The target is glutathione peroxidase from Agaricomycetes.

Target sequence: MAAKDLVESAIQENKVTVFSKSFCPYCKAAKSLFATNFPDVKLTVYELDQRDDGGDIQSYLAEKTGQRTVPNIFINQKHIGGNDSVQALHKKGELATLVA

Starting binder sequence: PKISREEAERYIEIVRRLQDDPDIRRGTVKILEKIKNGEEYSDTDKIILIELFKYLLKKKGKKLSEEEKELIRRIIRVLSQ

Structure prediction before any mutation:
């Protein structure tokens, strides 16, 4: 269960974890939102298209969360969702609270 | 509008042909449909399309005609203001 161990450790050890694909415009939009609005918040990013185990990680994330798409975002060990989810939280001012 | 209905249809055809990921293809076509129909689209929608077309230009250039490349450069310029 190498993919399970990697995902669970990443989520446990980091405030913000983004499972991503480097070519995905939604992933780039989510990263841009954090970089622009919360530049002091560390993003831990896993580019699944650049890893041999990327497919296994994506399959585990789908099993764990019900979401097979990227970006797949976790904050404070909680599954937040994708780009639409973090954009909506930010618009409501709630993302600032989560990353504080 | 700065992007005509005819141009938007061309962009949709390019995305359907060259974007291999079905979720990205569906989502980005949906944004282009807003442009085609004169509907409002967000600053986030602009970022998504800019990154999509930069990717296609960079990684799919061999499958693009010179006309299509210039069309792609045009939408990037328009959405970037």

All structures here are predictions, and every effect comes from comparing modelled interfaces rather than from measurement.

## Round 1: Ile31 to Val

Ile31, in the binder's second helix, only grazed target Tyr26. Shortening it to Val was predicted to weaken binding greatly, and the starting design remained the parent sequence. The variant could not be placed reliably on the target. So slight a contact hardly explains this; Ile31 may help support the binder's own fold.

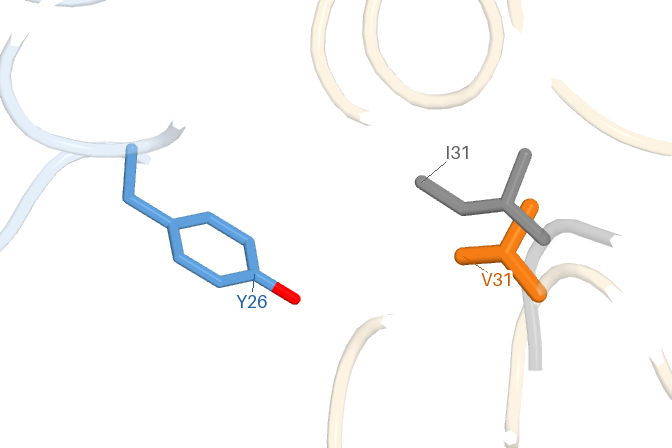
Ile31 to Val beside target Tyr26, with the old side chain gray, the new one orange and target residues blue. Throughout, dashed lines are the polar contacts of just the one model drawn; the description keeps to bonds found in a majority of the models.

## Round 2: Glu51 to Val

Glu51, in the binder's third helix, lay against target Pro25 and Lys28 and formed a salt bridge with the lysine. The Val variant was a poorer predicted binder. It still touched both residues but could not pair with the lysine's charge, which probably accounts for the loss.

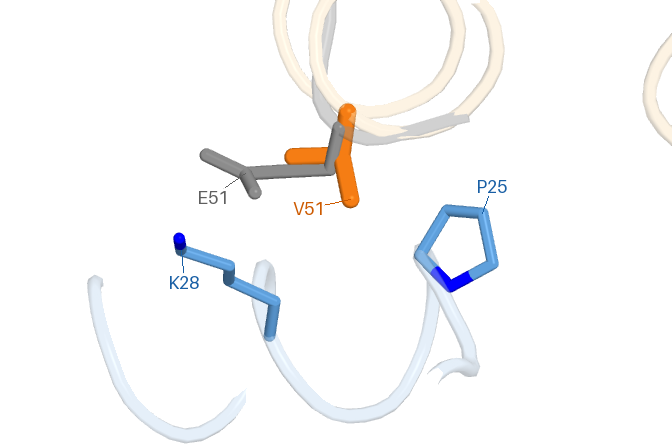
Glu51 to Val, with target Pro25 and Lys28.

## Round 3: Ile24 to Glu

From the second helix, binder Ile24 rested on target Phe23, Cys24 and Pro25. Its replacement with Glu was strongly disfavored by the calculation, and no dependable complex emerged. A carboxylate is costly to strip of water, and this largely nonpolar patch presumably offered little in return.

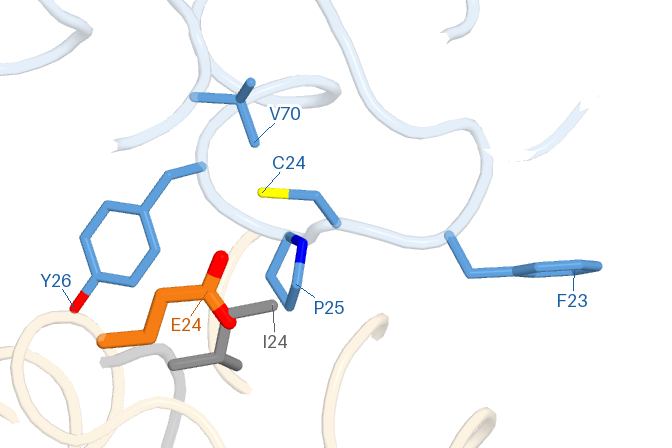
Ile24 to Glu, with target Phe23, Cys24, Pro25, Tyr26 and Val70.

## Round 4: Thr28 to Phe

Binder Thr28, one turn further along, made only glancing contact with target Pro25 and Tyr26. Putting Phe there gave a much poorer predicted binder, whose position on the target was uncertain. Light contact need not mean spare room, and the ring was probably too large.

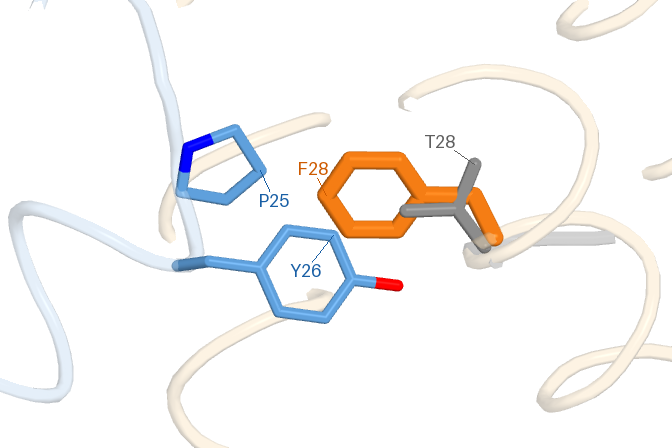
Thr28 to Phe, overlaid on the parent's pose, with target Pro25 and Tyr26.

## Round 5: Gly27 to Met

The neighboring binder residue, Gly27, just reached target Tyr26. Replacing it with Met was predicted to weaken binding severely, and the model found no convincing way to dock the variant. Having no side chain, glycine may let this helix approach the tyrosine more closely than Met would allow.

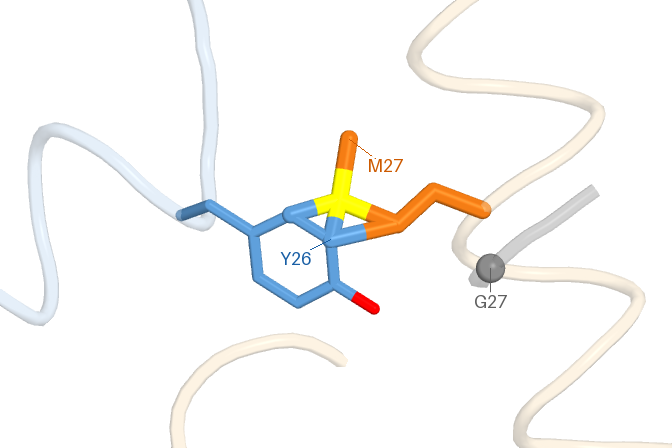
Gly27 to Met, next to target Tyr26.

## Round 6: Thr44 to Asn and Lys59 to Glu

Both replacements were in the binder's third helix, where Thr44 touched and hydrogen-bonded to target Gln87 and Lys59 had no consistent target contact. The pair was favored by the calculation and entered the parent sequence. Asn44 stayed against Gln87 but bonded to target Asn83 instead, while Glu59 also made no lasting contact. Either the new bond or the charge reversal could have helped, and their effects cannot be separated.

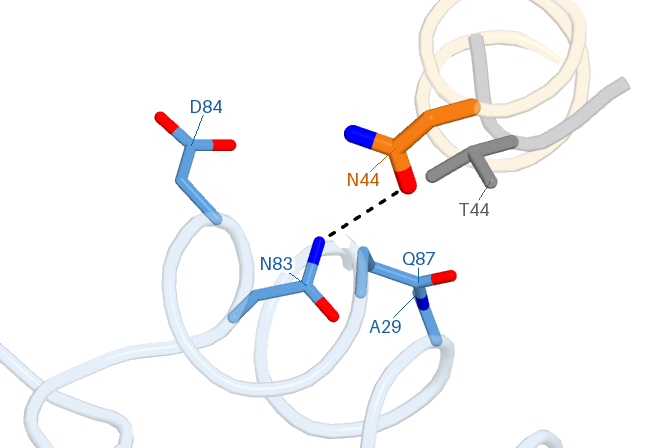
Thr44 to Asn, with target Ala29, Asn83, Asp84 and Gln87.

## Round 7: Asn44 to Val

Binder Asn44, with its bond to target Asn83 and its contact with Gln87, was next changed to Val. This was predicted to strengthen binding, and the variant became the parent sequence. Val44 kept the Gln87 contact without the hydrogen bond, so a compact side chain seemed sufficient. Elsewhere, binder Asp23 regained a salt bridge to target Arg68 that the starting design had made, which may have contributed.

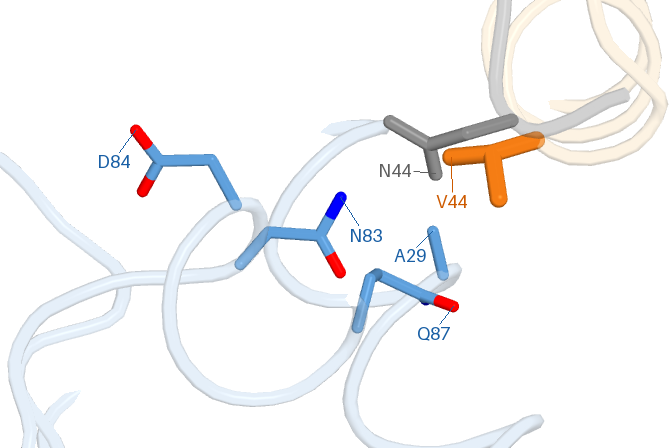
Asn44 to Val, with target Ala29, Asn83, Asp84 and Gln87.

## Round 8: Val44 to Phe

Binder Val44, resting on target Gln87, was enlarged to Phe. The calculation strongly disfavored this replacement and gave no trustworthy arrangement of the two proteins. The space that had accepted Thr, Asn and Val was probably too tight for an aromatic ring.

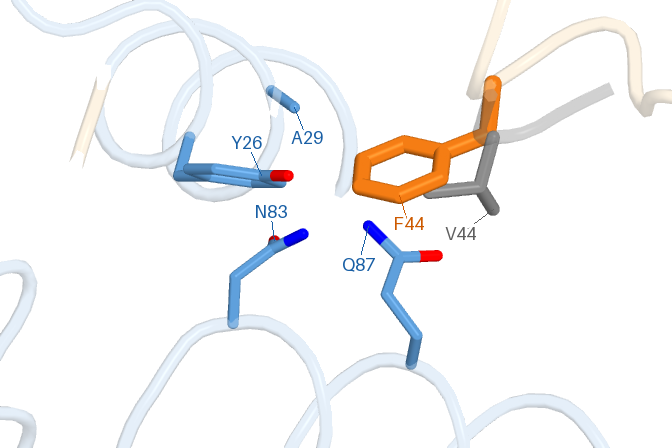
Val44 to Phe, with target Tyr26, Ala29, Asn83 and Gln87.

## Round 9: Val44 to Ser

The same valine against target Gln87 was then replaced with the smaller, polar Ser. Predicted binding was essentially unchanged, and the parent sequence kept Val. Ser44 touched Gln87 and hydrogen-bonded to target Asn83, while the salt bridge from binder Asp23 to target Arg68 disappeared. Gain and loss may have cancelled, and size appeared to matter more here than polarity.

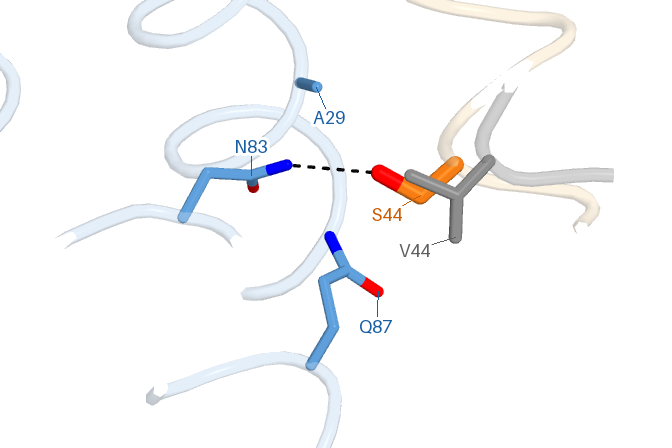
Val44 to Ser, with target Ala29, Asn83 and Gln87.

## Round 10: Thr28 to Ile

In the current parent sequence, binder Thr28 lay against target Tyr26 and shared a backbone hydrogen bond with it. Ile in its place made a poorer predicted binder. The new residue only brushed target Pro25 and Tyr26, and the bond was gone. Extra bulk probably hindered close approach, consistent with the heavier penalty for Phe.

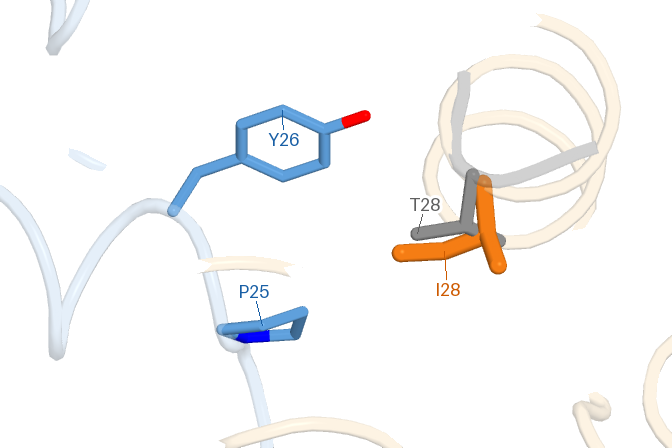
Thr28 to Ile, with target Pro25 and Tyr26.

## Round 11: Asp21 to Met and Val44 to Thr

Asp21, in a binder loop, skimmed target Phe23, and binder Val44 sat against target Gln87. Together the replacements were predicted to weaken binding sharply. Met21 still scarcely reached Phe23, and Thr44 touched and hydrogen-bonded to Gln87, but binder Asp23 lost its bridge to target Arg68 and binder Leu52 its packing on target Pro25. Thr44 had been accommodated in the starting design, which casts some suspicion on Met21, though neither change was isolated here.

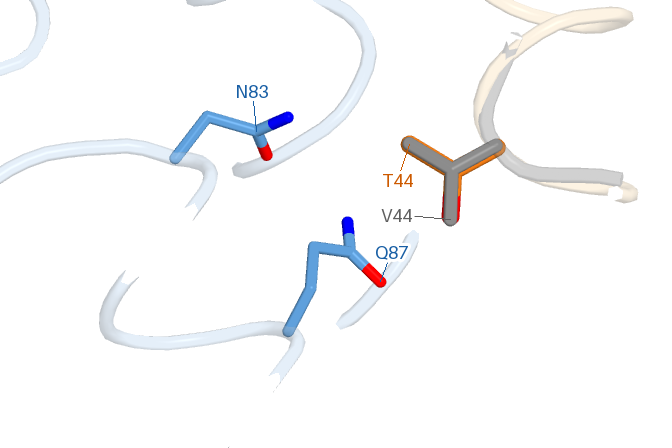
Val44 to Thr, with target Asn83 and Gln87.

## Round 12: Ile48 to Asn

Ile48, in the binder's third helix, nestled against target Pro25 and Tyr26. With Asn there, the design was a far poorer predicted binder and had no well-defined docking position. A shorter, polar amide is likely a poor substitute for hydrocarbon against these two rings.

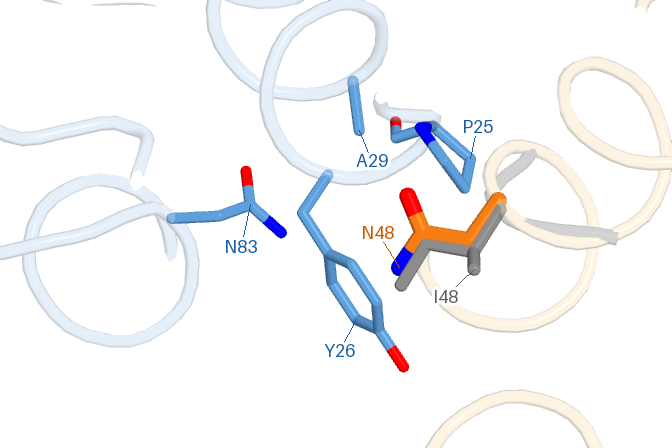
Ile48 to Asn, overlaid on the parent's pose, with target Pro25, Tyr26, Ala29 and Asn83.

## Round 13: Ile24 to Gly and Ile47 to Arg

Binder Ile24 covered target Phe23, Cys24 and Pro25, while Ile47, in the third helix, touched target Ala29. The double replacement was heavily disfavored by the calculation, which could not settle on a complex. Gly removed a hydrophobic side chain altogether, and Arg introduced positive charge near target Lys28. Either could have been responsible.

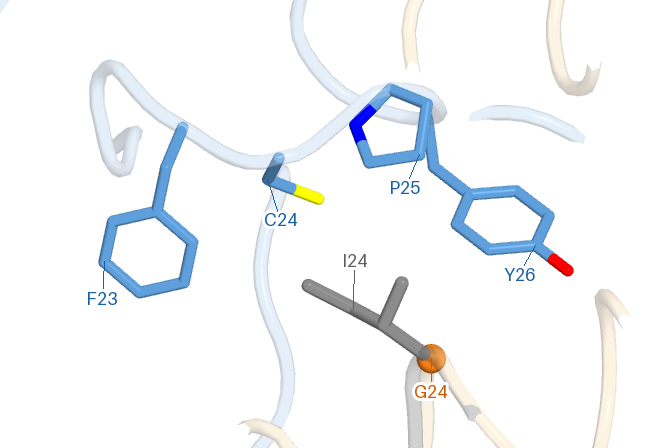
Ile24 to Gly, overlaid on the parent's pose, with target Phe23, Cys24, Pro25 and Tyr26.

## Round 14: Val44 to His

Binder Val44, still against target Gln87, was changed to His. The result was a much poorer predicted binder. His44 touched Gln87 and hydrogen-bonded to target Asn83, but binder Ile47 came away from target Ala29 and binder Leu52 from target Pro25. The ring may have levered the third helix outward, suggesting, as with Phe, a size limit.

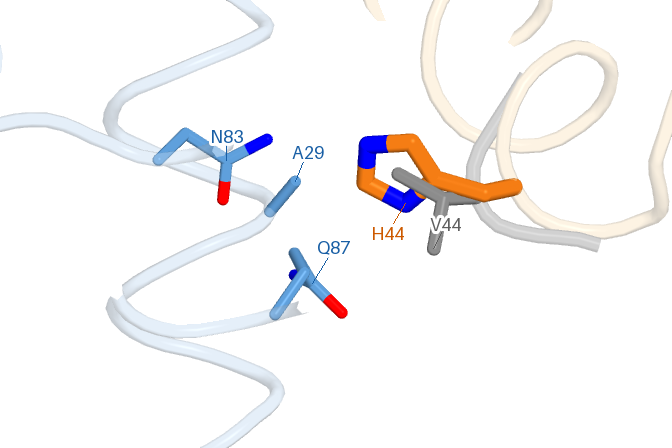
Val44 to His, with target Ala29, Asn83 and Gln87.

## Round 15: Ile47 to Phe

Binder Ile47, whose only target contact was Ala29, was replaced with Phe. This was predicted to strengthen binding greatly and was carried into the parent sequence. The ring spread across target Lys28, Ala29 and Ser32, and covering more of that helix probably drove the gain. Binder Asp23 also picked up a contact with target Thr69. The improvement came despite binder Leu52 losing its packing on target Pro25 and binder Arg26 approaching the similarly charged target Arg68.

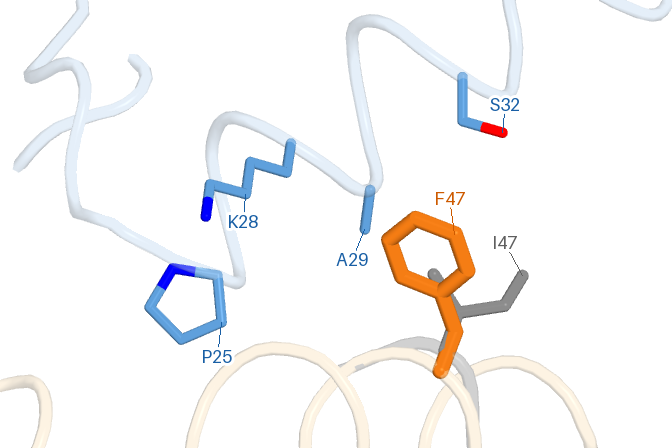
Ile47 to Phe, with target Pro25, Lys28, Ala29 and Ser32.

## Round 16: Ile24 to Trp and Glu51 to Asp

Binder Ile24 still lay on target Phe23, Cys24 and Pro25, and binder Glu51 touched Pro25 and formed its salt bridge with target Lys28. The calculation strongly disfavored the two replacements together, leaving the binder's placement unresolved. Trp may have overfilled its site, or the shorter Asp may have fallen short of the lysine; the result does not distinguish these.

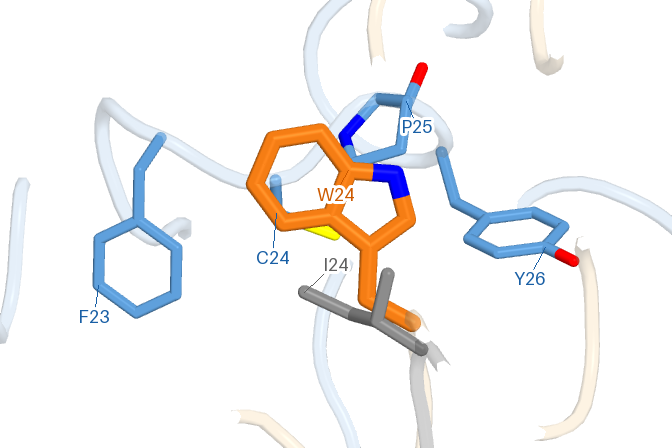
Ile24 to Trp, overlaid on the parent's pose, with target Phe23, Cys24, Pro25 and Tyr26.

## Round 17: Ile48 to Met

Binder Ile48, against target Pro25 and Tyr26, was exchanged for another hydrophobic residue, Met. Binding was predicted to weaken greatly, and no credible complex was obtained. Taken with Asn, this suggests that the site depends on isoleucine's branched shape as well as its nonpolar character.

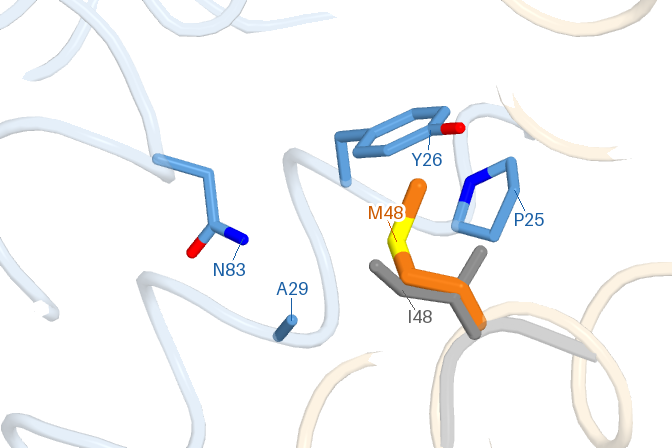
Ile48 to Met, overlaid on the parent's pose, with target Pro25, Tyr26, Ala29 and Asn83.

## Round 18: Ile48 to Leu and Leu52 to Val

Binder Ile48 retained its contacts with target Pro25 and Tyr26, whereas Leu52, a turn along the helix, now only grazed Pro25. The double variant was a far poorer predicted binder, again without a reliable position on the target. Leu branches one carbon further out than Ile, so the loss fits a shape requirement at position 48, but Val52 could also have contributed.

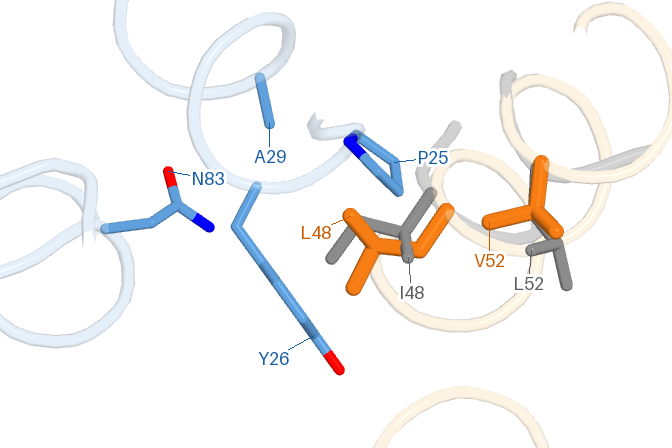
Ile48 to Leu and Leu52 to Val, with target Pro25, Tyr26, Ala29 and Asn83.

## What the predictions favor

The best design came from round 15 and differed from the start by Thr44 to Val, Ile47 to Phe and Lys59 to Glu. It was a far better predicted binder, with a confidently modelled interface.

Final binder sequence: PKISREEAERYIEIVRRLQDDPDIRRGTVKILEKIKNGEEYSDVDKFILIELFKYLLKEKGKKLSEEEKELIRRIIRVLSQ

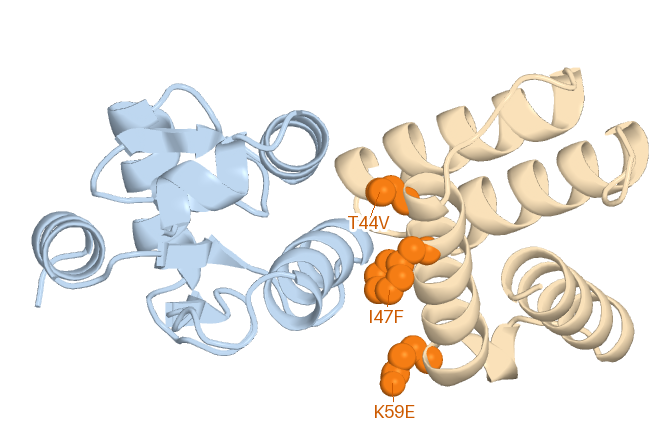
The final complex, with the target pale blue, the binder pale orange and the side chains that differ from the start as orange spheres.

The predictions favored hydrophobic cover over the target's Phe23 to Tyr26 stretch, supplied by binder Ile24 and Ile48, with Tyr55 on Phe23. Every variant that altered either isoleucine fared much worse, although some carried a second replacement. Small residues were preferred at binder positions 27 and 28, where Gly and Thr made backbone hydrogen bonds with target Tyr26, and nearby Ile31 was best left intact.

Aromatic bulk was favored at binder position 47, over target Lys28, Ala29 and Ser32. Position 44, facing target Gln87, instead called for something compact, such as Val or Ser, with no need for a hydrogen bond. Acidic residues complemented the target's positive charges, binder Glu51 pairing with Lys28 and binder Asp23 with Arg68, though Asp23 was never varied.

On these predictions, a binder should avoid charge at position 24, bulk at 27 and 28, rings at 44, a change of shape at 48 and loss of the acid at 51.